# Refining a minibinder against bis(5'-adenosyl)-triphosphatase

The target is bis(5'-adenosyl)-triphosphatase.

Target sequence: MAAEQALRGVLQFGSHVIPRAQVFLLTPLSFAFTNRKPILPGHVLVATRRPVERFQDLSTEEVGDLFHCAHRVAPVISRIFGGTSLTISVQDGPDAGQTVKQVHVHIIPRRPGDFQRNDDIYHELEEHDSGVGSSEEGKFRSHKEMTDEAARLAVYFPDPH

Starting binder: MRPNYFIIDIPDGIAIGYWNLLEKKWKFVVLPDEGPPDEEFEYEIEESDLSLEEIEELFREFVREYIERYFQ

Here is the predicted structure of the unmutated complex.
């Protein structure tokens, strides 16, 4: 696709590489990208561009940019994936389930009955950040699937912002 | 400044060579269009004094090896 060719490059998320084609919104200090292993359909991530591990180590400008980016992304995700509510969360530090050492915000569209209990999602988030323990129960999405979803979402965020 | 990544289209996806900021080393990976990343076909550069040109050549060798293994 022409959009995929125009979006060459990479960003980094912890020890992982994120092809630019999987990023659907890029701000001065943050980026929003599709998820390799979504907990629910429409589960996306917004990360700082700088590889800062802990929330407290973000600058004020980085905090503002990160959550302004998330604020722009959230209604689009809700509309496109049919969520009636959103879980928006940050795991800060290993005791909170952080396994990727770069500050990021989960945005997850929610629907009635998506889990038996509303708080069950936090157990899934712990496994999501670990990545390793759930590879056999949940399949990673391919580069093509993630790129296609990013292209659908990017329509709602015209370049350059 | 000098690029900190290389990307080559391959028949079933993309190959990426990049400077990992946290580990401070070059890494080469394949991201297929279908299925998960091929973790058995990854590479890290252990030498610290290679030029960017030498790293790019190693990346192209990495891509050639992948193509030869899967796309003869």
């Amino acid at each position: 696709m022409a959009a995929e060719q125009a979006l060459r490059g990479v960003l980094q998320f912890g020890s992982h590489v994120i092809p630019r084609a999987q990023v659907f919104l890029l701000t001065p200090l943050s980026f929003a990208f599709t998820n390799r292993k979504p907990i629910l359909p429409g589960h996306v991530l917004v990360a700082t561009r700088r590889p800062v591990e802990r929330f407290q180590d973000l600058s004020t400008e980085e905090v503002g940019d990160l959550f302004h980016c998330a604020h722009r992304v959230a209604p689009v995700i809700s509309r496109i994936f049919g969520g009636t509510s959103l879980t928006i969360s940050v795991q800060d530090g290993p005791d909170a389930g952080q396994t990727v050492k770069q500050v990021h915000v989960h945005i997850i569209p929610r629907r009635p009955g998506d889990f038996q209990r509303n708080d069950d999602i936090y157990h899934e988030l712990e496994e999501h950040d670990s990545g390793v323990g759930s590879s056999e129960e949940g399949k990673f999405r391919s580069h093509k699937e993630m790129t296609d979803e990013a292209a659908r979402l990017a329509v709602y965020f015209p370049d350059p912002h | 400044m000098r690029p900190n990544y290389f990307i080559i289209d391959i028949p079933d996806g993309i190959a990426i060579g990049y400077w990992n900021l946290l580990e401070k080393k070059w890494k080469f990976v394949v991201l297929p269009d279908e299925g998960p990343p091929d973790e058995e076909f990854e590479y890290e550069i252990e030498e610290s004094d290679l030029s960017l040109e030498e790293i790019e050549e190693l990346f192209r060798e990495f891509v050639r090896e992948y193509i030869e293994r899967y796309f003869q």

All structures and binding outcomes here are computed predictions, not experimental measurements.

## Variant 1

The starting binder is the first working design, and its loop residue Asp33 makes a backbone hydrogen bond to target Ser142. What does changing aspartate 33 to glutamate do?

Result: The two perform alike in silico, so aspartate stays. The longer glutamate only grazes target residues 142–144.

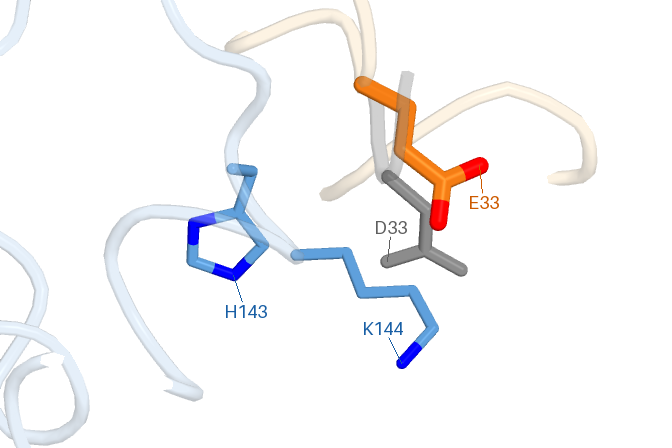
Aspartate 33 (old, gray) to glutamate (new, orange), beside target His143 and Lys144 (blue). Here and below, any dashes link polar atoms that lie close in one sampled model; the discussion ignores those that don't recur across predictions.

## Variant 2

What if isoleucine 7 changes to leucine, asparagine 20 to aspartate, lysine 27 to arginine and valine 29 to alanine? These strand positions lightly brush the target around Gly9, Gln12, Ser15 and Val17, respectively.

Result: The variant underperforms in silico and is dropped. It cannot be placed reliably on the target, leaving the cause unclear.

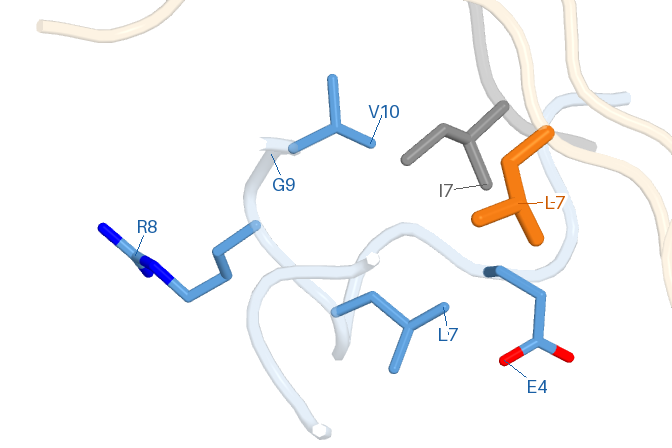
Isoleucine 7 to leucine, near target Arg8, Gly9 and Val10.

## Variant 3

Binder Ile14 rests on target His143 and binder Leu22 on target Gly14 and Pro51, while positions 7 and 23 make only glancing contact. How do isoleucine 7 to arginine, isoleucine 14 to histidine, leucine 22 to glutamine and glutamate 23 to serine fare?

Result: Together they underperform badly in silico. No dependable pose emerges, but making hydrophobic contact residues polar may be the cost.

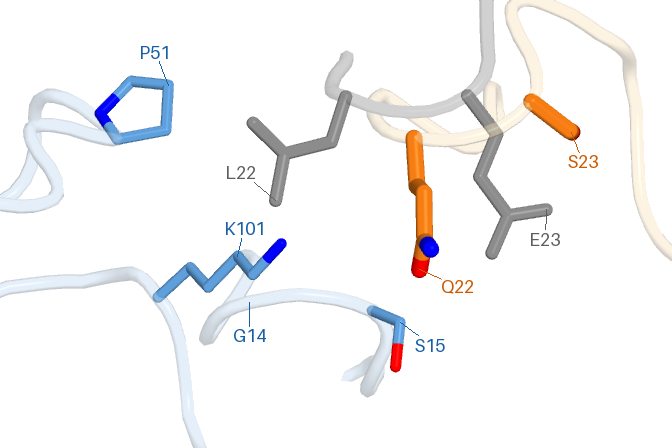
Leucine 22 to glutamine and glutamate 23 to serine, overlaid on the earlier pose near target Gly14, Ser15 and Pro51.

## Variant 4

What follows from tyrosine 5 to asparagine, isoleucine 7 to aspartate, tyrosine 18 to valine and leucine 21 to threonine? The tyrosines cover target Gly9, Val10, Gln12 and Val17, the leucine meets target Gln12, and the isoleucine skims target Arg8.

Result: This set underperforms in silico, with an uncertain binding mode. The smaller or more polar replacements may give up too much packing.

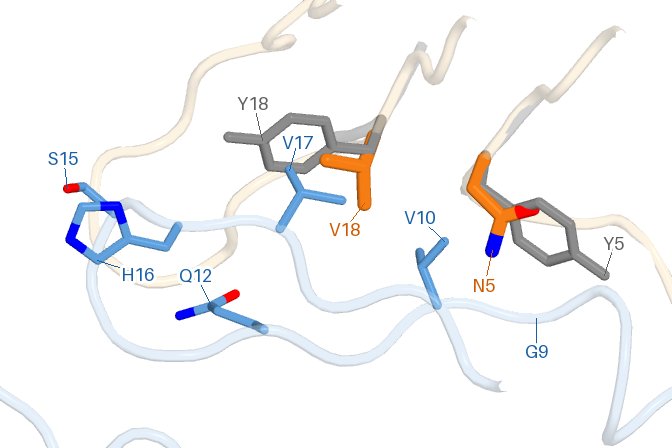
Tyrosine 18 to valine and tyrosine 5 to asparagine, near target Val10, Gln12 and Val17.

## Variant 5

Binder Tyr18, on strand 2, contacts target Gln12 and Val17 and hydrogen-bonds to the target's Ser15 backbone. Binder Leu31, on strand 3, touches target Pro19. What about tyrosine 18 to methionine with leucine 31 to phenylalanine?

Result: The pair strongly outperforms the working design in silico and is carried forward. Methionine loses the hydrogen bond but adds target Val10, while phenylalanine adds target Val17 and His143. Binder Asn20 gains hydrogen bonds to target Gln12 and Gly14, though some other contacts lapse. Fuller hydrophobic coverage probably helps, but neither substitution can be credited alone.

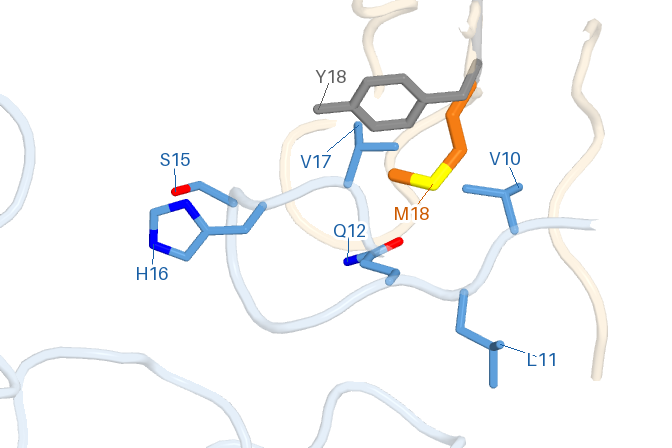
Tyrosine 18 to methionine, near target Val10, Gln12 and Val17.

## Variant 6

Binder Tyr5 lies against target Gly9 and Val10, and binder Met18 against target Val10, Gln12 and Val17. What happens with tyrosine 5 to asparagine and methionine 18 to isoleucine?

Result: In silico, the variant underperforms. The shorter side chains lose target Gly9 and Gln12, respectively, suggesting that reach matters.

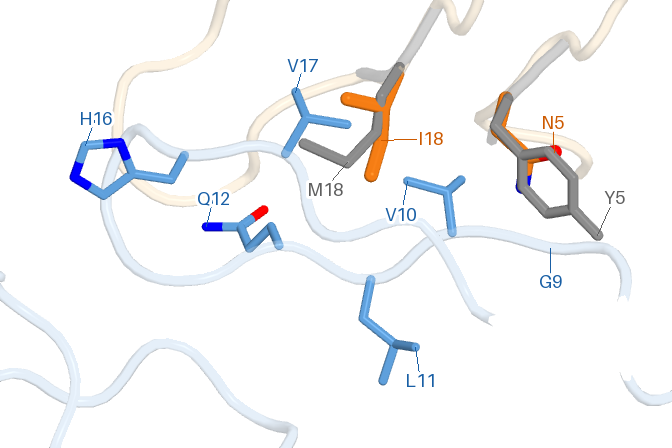
Methionine 18 to isoleucine and tyrosine 5 to asparagine, near target Gly9, Val10 and Gln12.

## Variant 7

How do proline 3 to lysine, aspartate 9 to threonine, valine 29 to leucine and phenylalanine 31 to leucine compare? The aspartate forms a salt bridge with target Arg8, the phenylalanine spans target Val17, Pro19 and His143, and the others make little contact.

Result: They underperform by a wide margin in silico. Position 29 takes over target Val17 from position 31, and the salt bridge disappears. Losing that charge pair, the aromatic ring or both is the likely cause.

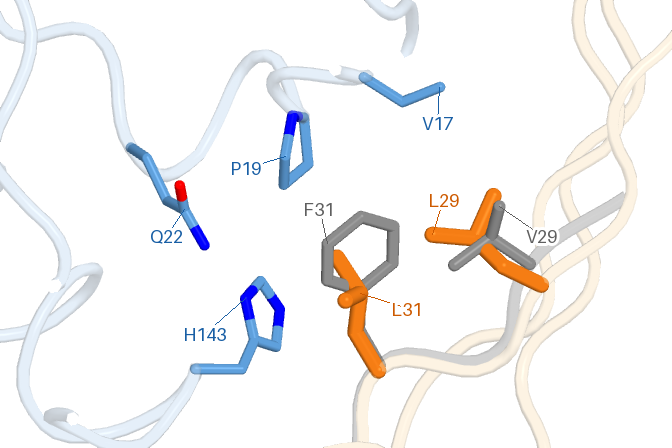
Phenylalanine 31 to leucine and valine 29 to leucine, near target Val17, Pro19 and His143.

## Variant 8

Binder Pro3 grazes target Val10, and binder Phe31 covers the patch around target Pro19. What comes of proline 3 to phenylalanine with phenylalanine 31 to glutamine?

Result: The variant greatly underperforms in silico and lacks a trustworthy pose. A polar amide probably suits this largely nonpolar patch poorly, though position 3 may contribute.

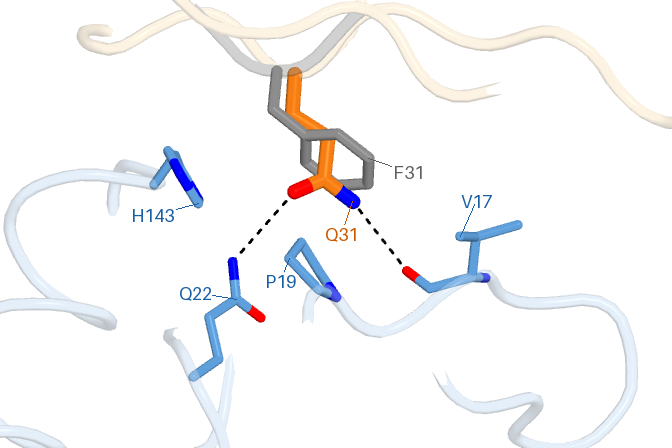
Phenylalanine 31 to glutamine, near target Val17, Pro19 and His143.

## Variant 9

On strand 1, binder Ile8 scarcely reaches target Arg8. Does changing isoleucine 8 to valine matter?

Result: Performance is level in silico, and isoleucine stays. Valine makes no lasting contact, but there was apparently little to lose.

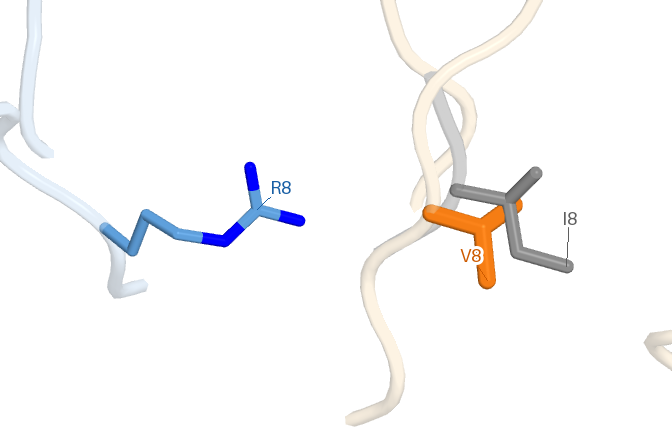
Isoleucine 8 to valine, near target Arg8.

## Variant 10

Binder Gly35 sits in a loop that brushes target Ser142 and His143. What is the effect of glycine 35 to lysine?

Result: Lysine outperforms glycine in silico and joins the working design. Its own contact remains faint, but binder Pro36 now settles on target Phe140, so the benefit may come through loop shape.

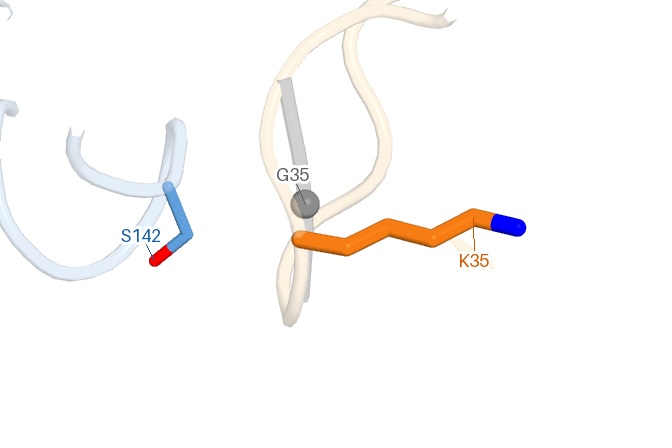
Glycine 35 to lysine, near target Ser142.

## Variant 11

Binder Tyr5 covers target Gly9 and Val10 from strand 1. How does tyrosine 5 to histidine fare?

Result: It roughly ties in silico and is not adopted. Histidine keeps only target Val10, a loss perhaps offset by a new backbone hydrogen bond from binder Ile7 to target Arg8.

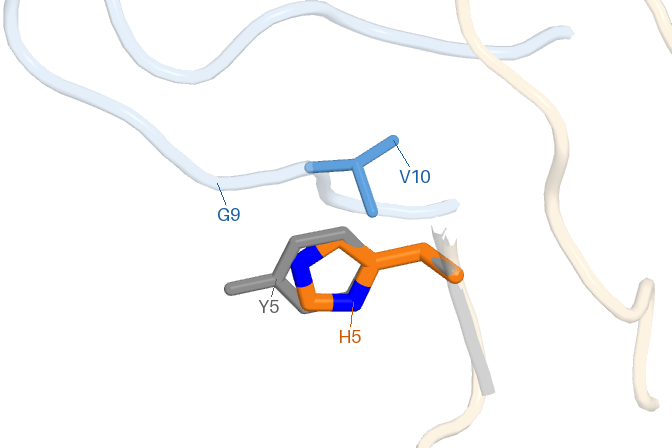
Tyrosine 5 to histidine, near target Gly9 and Val10.

## Variant 12

What if tyrosine 5 to histidine comes with glutamate 34 to glutamine, tyrosine 43 to leucine and glutamate 68 to arginine? Position 5 contacts target Gly9 and Val10, position 34 skims target Ser142 and Lys144, and the others have no consistent target contact.

Result: The combination outperforms in silico and becomes the working design. Histidine again keeps target Val10, while binder Val29 and Pro37 gain packing on target Val17 and Phe140, respectively. Since histidine alone was neutral, the other substitutions probably contribute, perhaps indirectly.

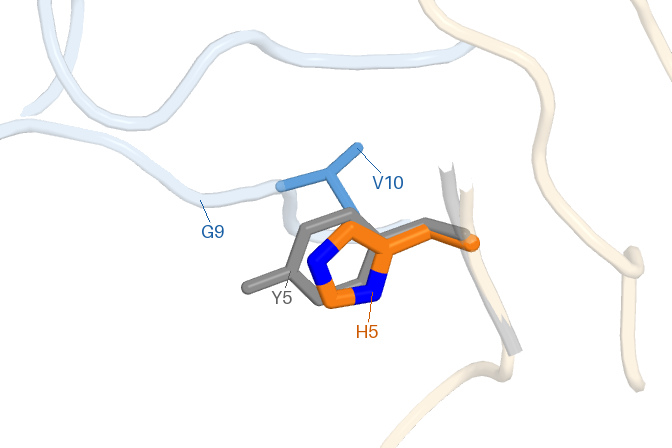
Tyrosine 5 to histidine, beside target Gly9 and Val10.

## Variant 13

The binder's loop residue Leu22 now leans on target Lys101. What does leucine 22 to lysine bring?

Result: Lysine underperforms leucine in silico, despite meeting target Pro51 and forming a salt bridge with target Glu53. Binder Leu21 and Pro37 both lose packing, which may outweigh those gains.

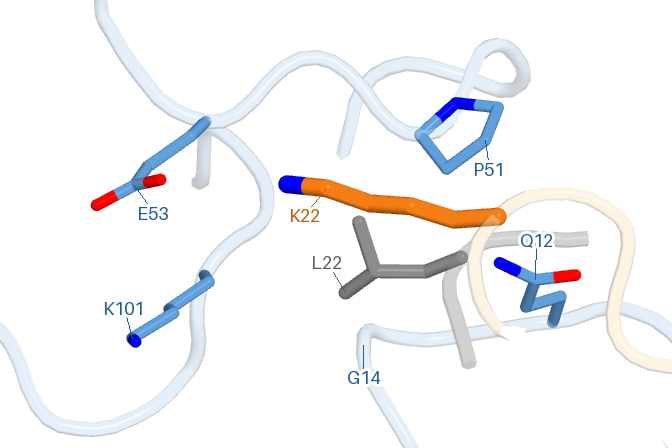
Leucine 22 to lysine, near target Pro51, Glu53 and Lys101.

## Variant 14

From strand 3, binder Lys27 hydrogen-bonds to the backbone of target Ser15. What happens on changing lysine 27 to glutamate?

Result: This single substitution underperforms sharply in silico. Glutamate only brushes target residues 15–17 and cannot donate a hydrogen bond to a backbone carbonyl, which likely explains the drop.

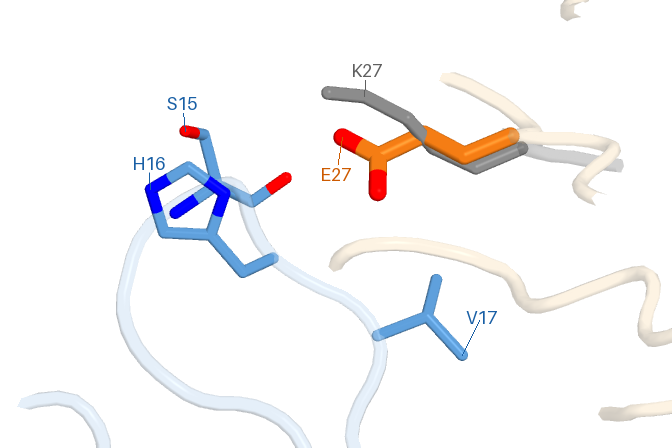
Lysine 27 to glutamate, near target Ser15, His16 and Val17.

## Variant 15

What about isoleucine 7 to arginine, asparagine 20 to leucine, leucine 21 to serine and glutamate 23 to leucine? In order, the original residues contact target Arg8 and Gly9; Gln12 and Gly14; Gln12 and Pro51; and Ser15.

Result: The group underperforms in silico. Arginine brings positive charge beside target Arg8, position 20 loses its hydrogen bonds, and serine gives up target Pro51. Any of these could be responsible.

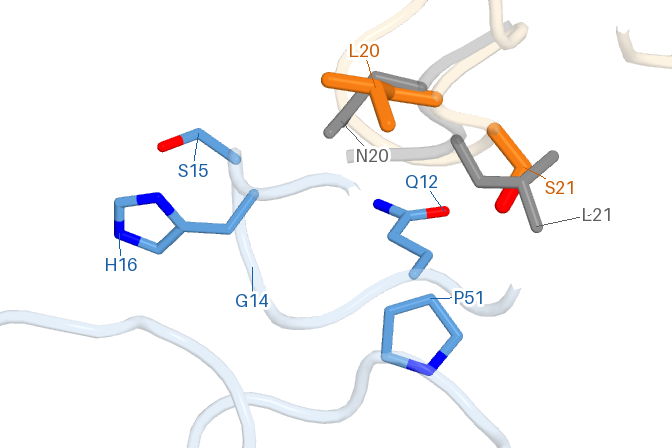
Asparagine 20 to leucine and leucine 21 to serine, near target Gln12, Gly14 and Pro51.

## Variant 16

With binder Leu22 resting against target Lys101, how does leucine 22 to phenylalanine compare?

Result: In silico, phenylalanine underperforms heavily. It still touches target Lys101, while binder Pro37 leaves target Phe140. The contacts do not explain so large a drop.

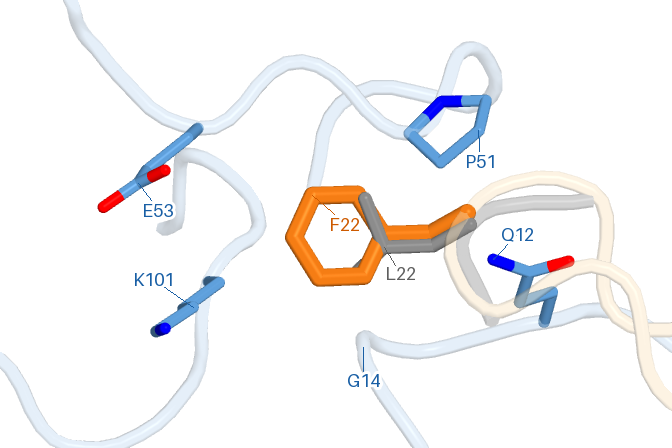
Leucine 22 to phenylalanine, near target Pro51 and Lys101.

## Variant 17

What follows from methionine 1 to glycine, isoleucine 7 to aspartate, leucine 21 to alanine and lysine 35 to proline? Positions 1 and 21 touch target Pro51, position 21 also bonds to target Gln12, position 7 covers target Arg8 and Gly9, and position 35 grazes target Ser142.

Result: The variant underperforms severely in silico. Proline packs against target Ser142, but the other three positions lose most or all of their contact, probably the greater effect.

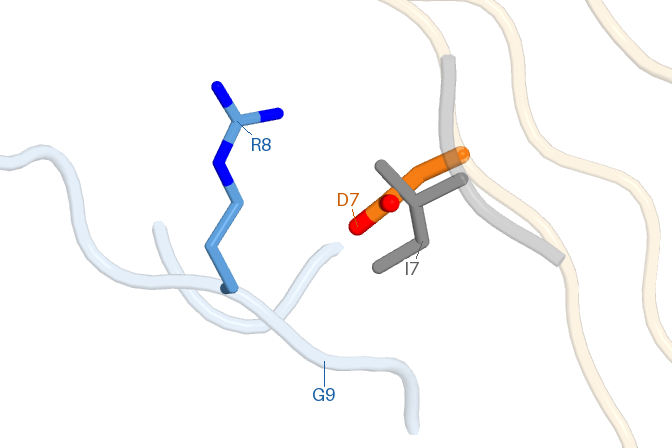
Isoleucine 7 to aspartate, near target Arg8 and Gly9.

## Variant 18

Binder Met18 spans target Val10, Gln12 and Val17, while binder Gln34 skims target Ser142 and Lys144. What do methionine 18 to phenylalanine and glutamine 34 to asparagine do?

Result: The pair greatly underperforms in silico. Phenylalanine retains only target Val17, and asparagine remains peripheral. A rigid ring may fit here less well than flexible methionine, although its effect is not isolated.

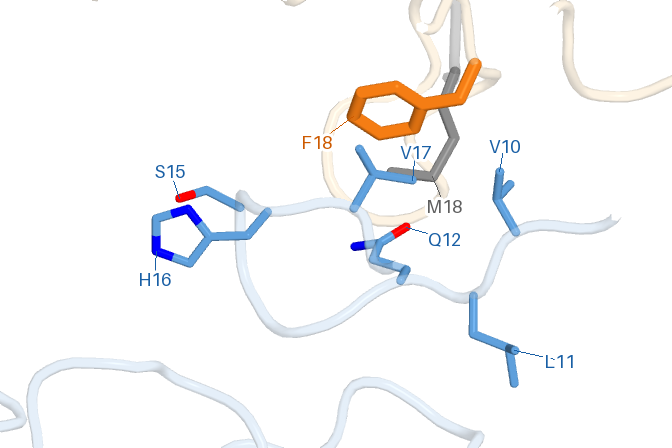
Methionine 18 to phenylalanine, near target Val10, Gln12 and Val17.

## Variant 19

Binder Leu22 and Pro37 contact target Lys101 and Phe140, respectively. How does leucine 22 to lysine fare alongside proline 37 to alanine?

Result: The variant underperforms in silico, so the working design stands. Lysine again reaches target Pro51 and Glu53, while alanine loses target Phe140. The salt bridge seems not to repay the lost packing.

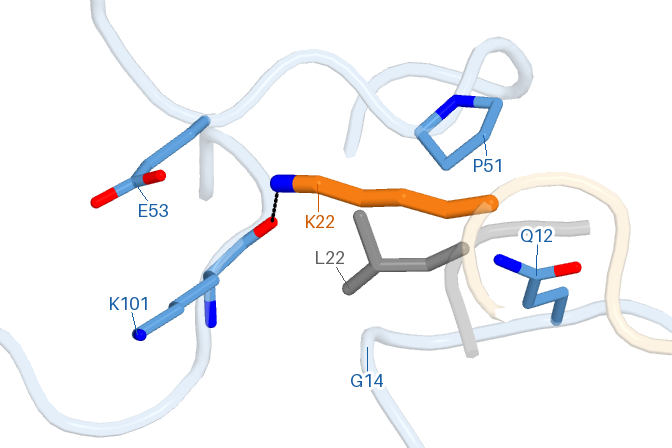
Leucine 22 to lysine, beside target Pro51, Glu53 and Lys101.

## What this target wants

Variant 12 is the overall best, carrying its own substitutions and those of variants 5 and 10. It far outperforms the starting binder in silico, with a confidently predicted interface.

Final binder: MRPNHFIIDIPDGIAIGMWNLLEKKWKFVVFPDQKPPDEEFELEIEESDLSLEEIEELFREFVREYIRRYFQ

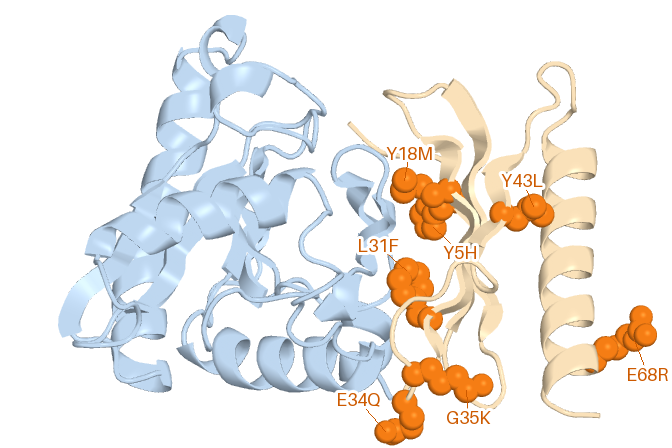
The final complex, with the target pale blue, the binder pale orange and substituted side chains as orange spheres.

The predictions favor hydrophobic coverage of target Val10, Val17, Pro19 and His143. The binder supplies it through flexible Met18 and aromatic Phe31, supported by Ile14, Ile16 and Val29. Around this core, they favor matched polar groups: binder Asp9 for target Arg8, binder Asn20 for target Gln12 and Gly14, and, most directly tested, binder Lys27 for the target's Ser15 backbone.

In the binder's loops, the models prefer leucine at 22, lysine over glycine at 35, and probably leucine at 21 and prolines against target Phe140. Position 5 accepts tyrosine or histidine. They disfavor glutamate at 27 and lysine or phenylalanine at 22. Combined substitutions also caution against charge at 7 and against shrinking the hydrophobic contact residues or making them polar.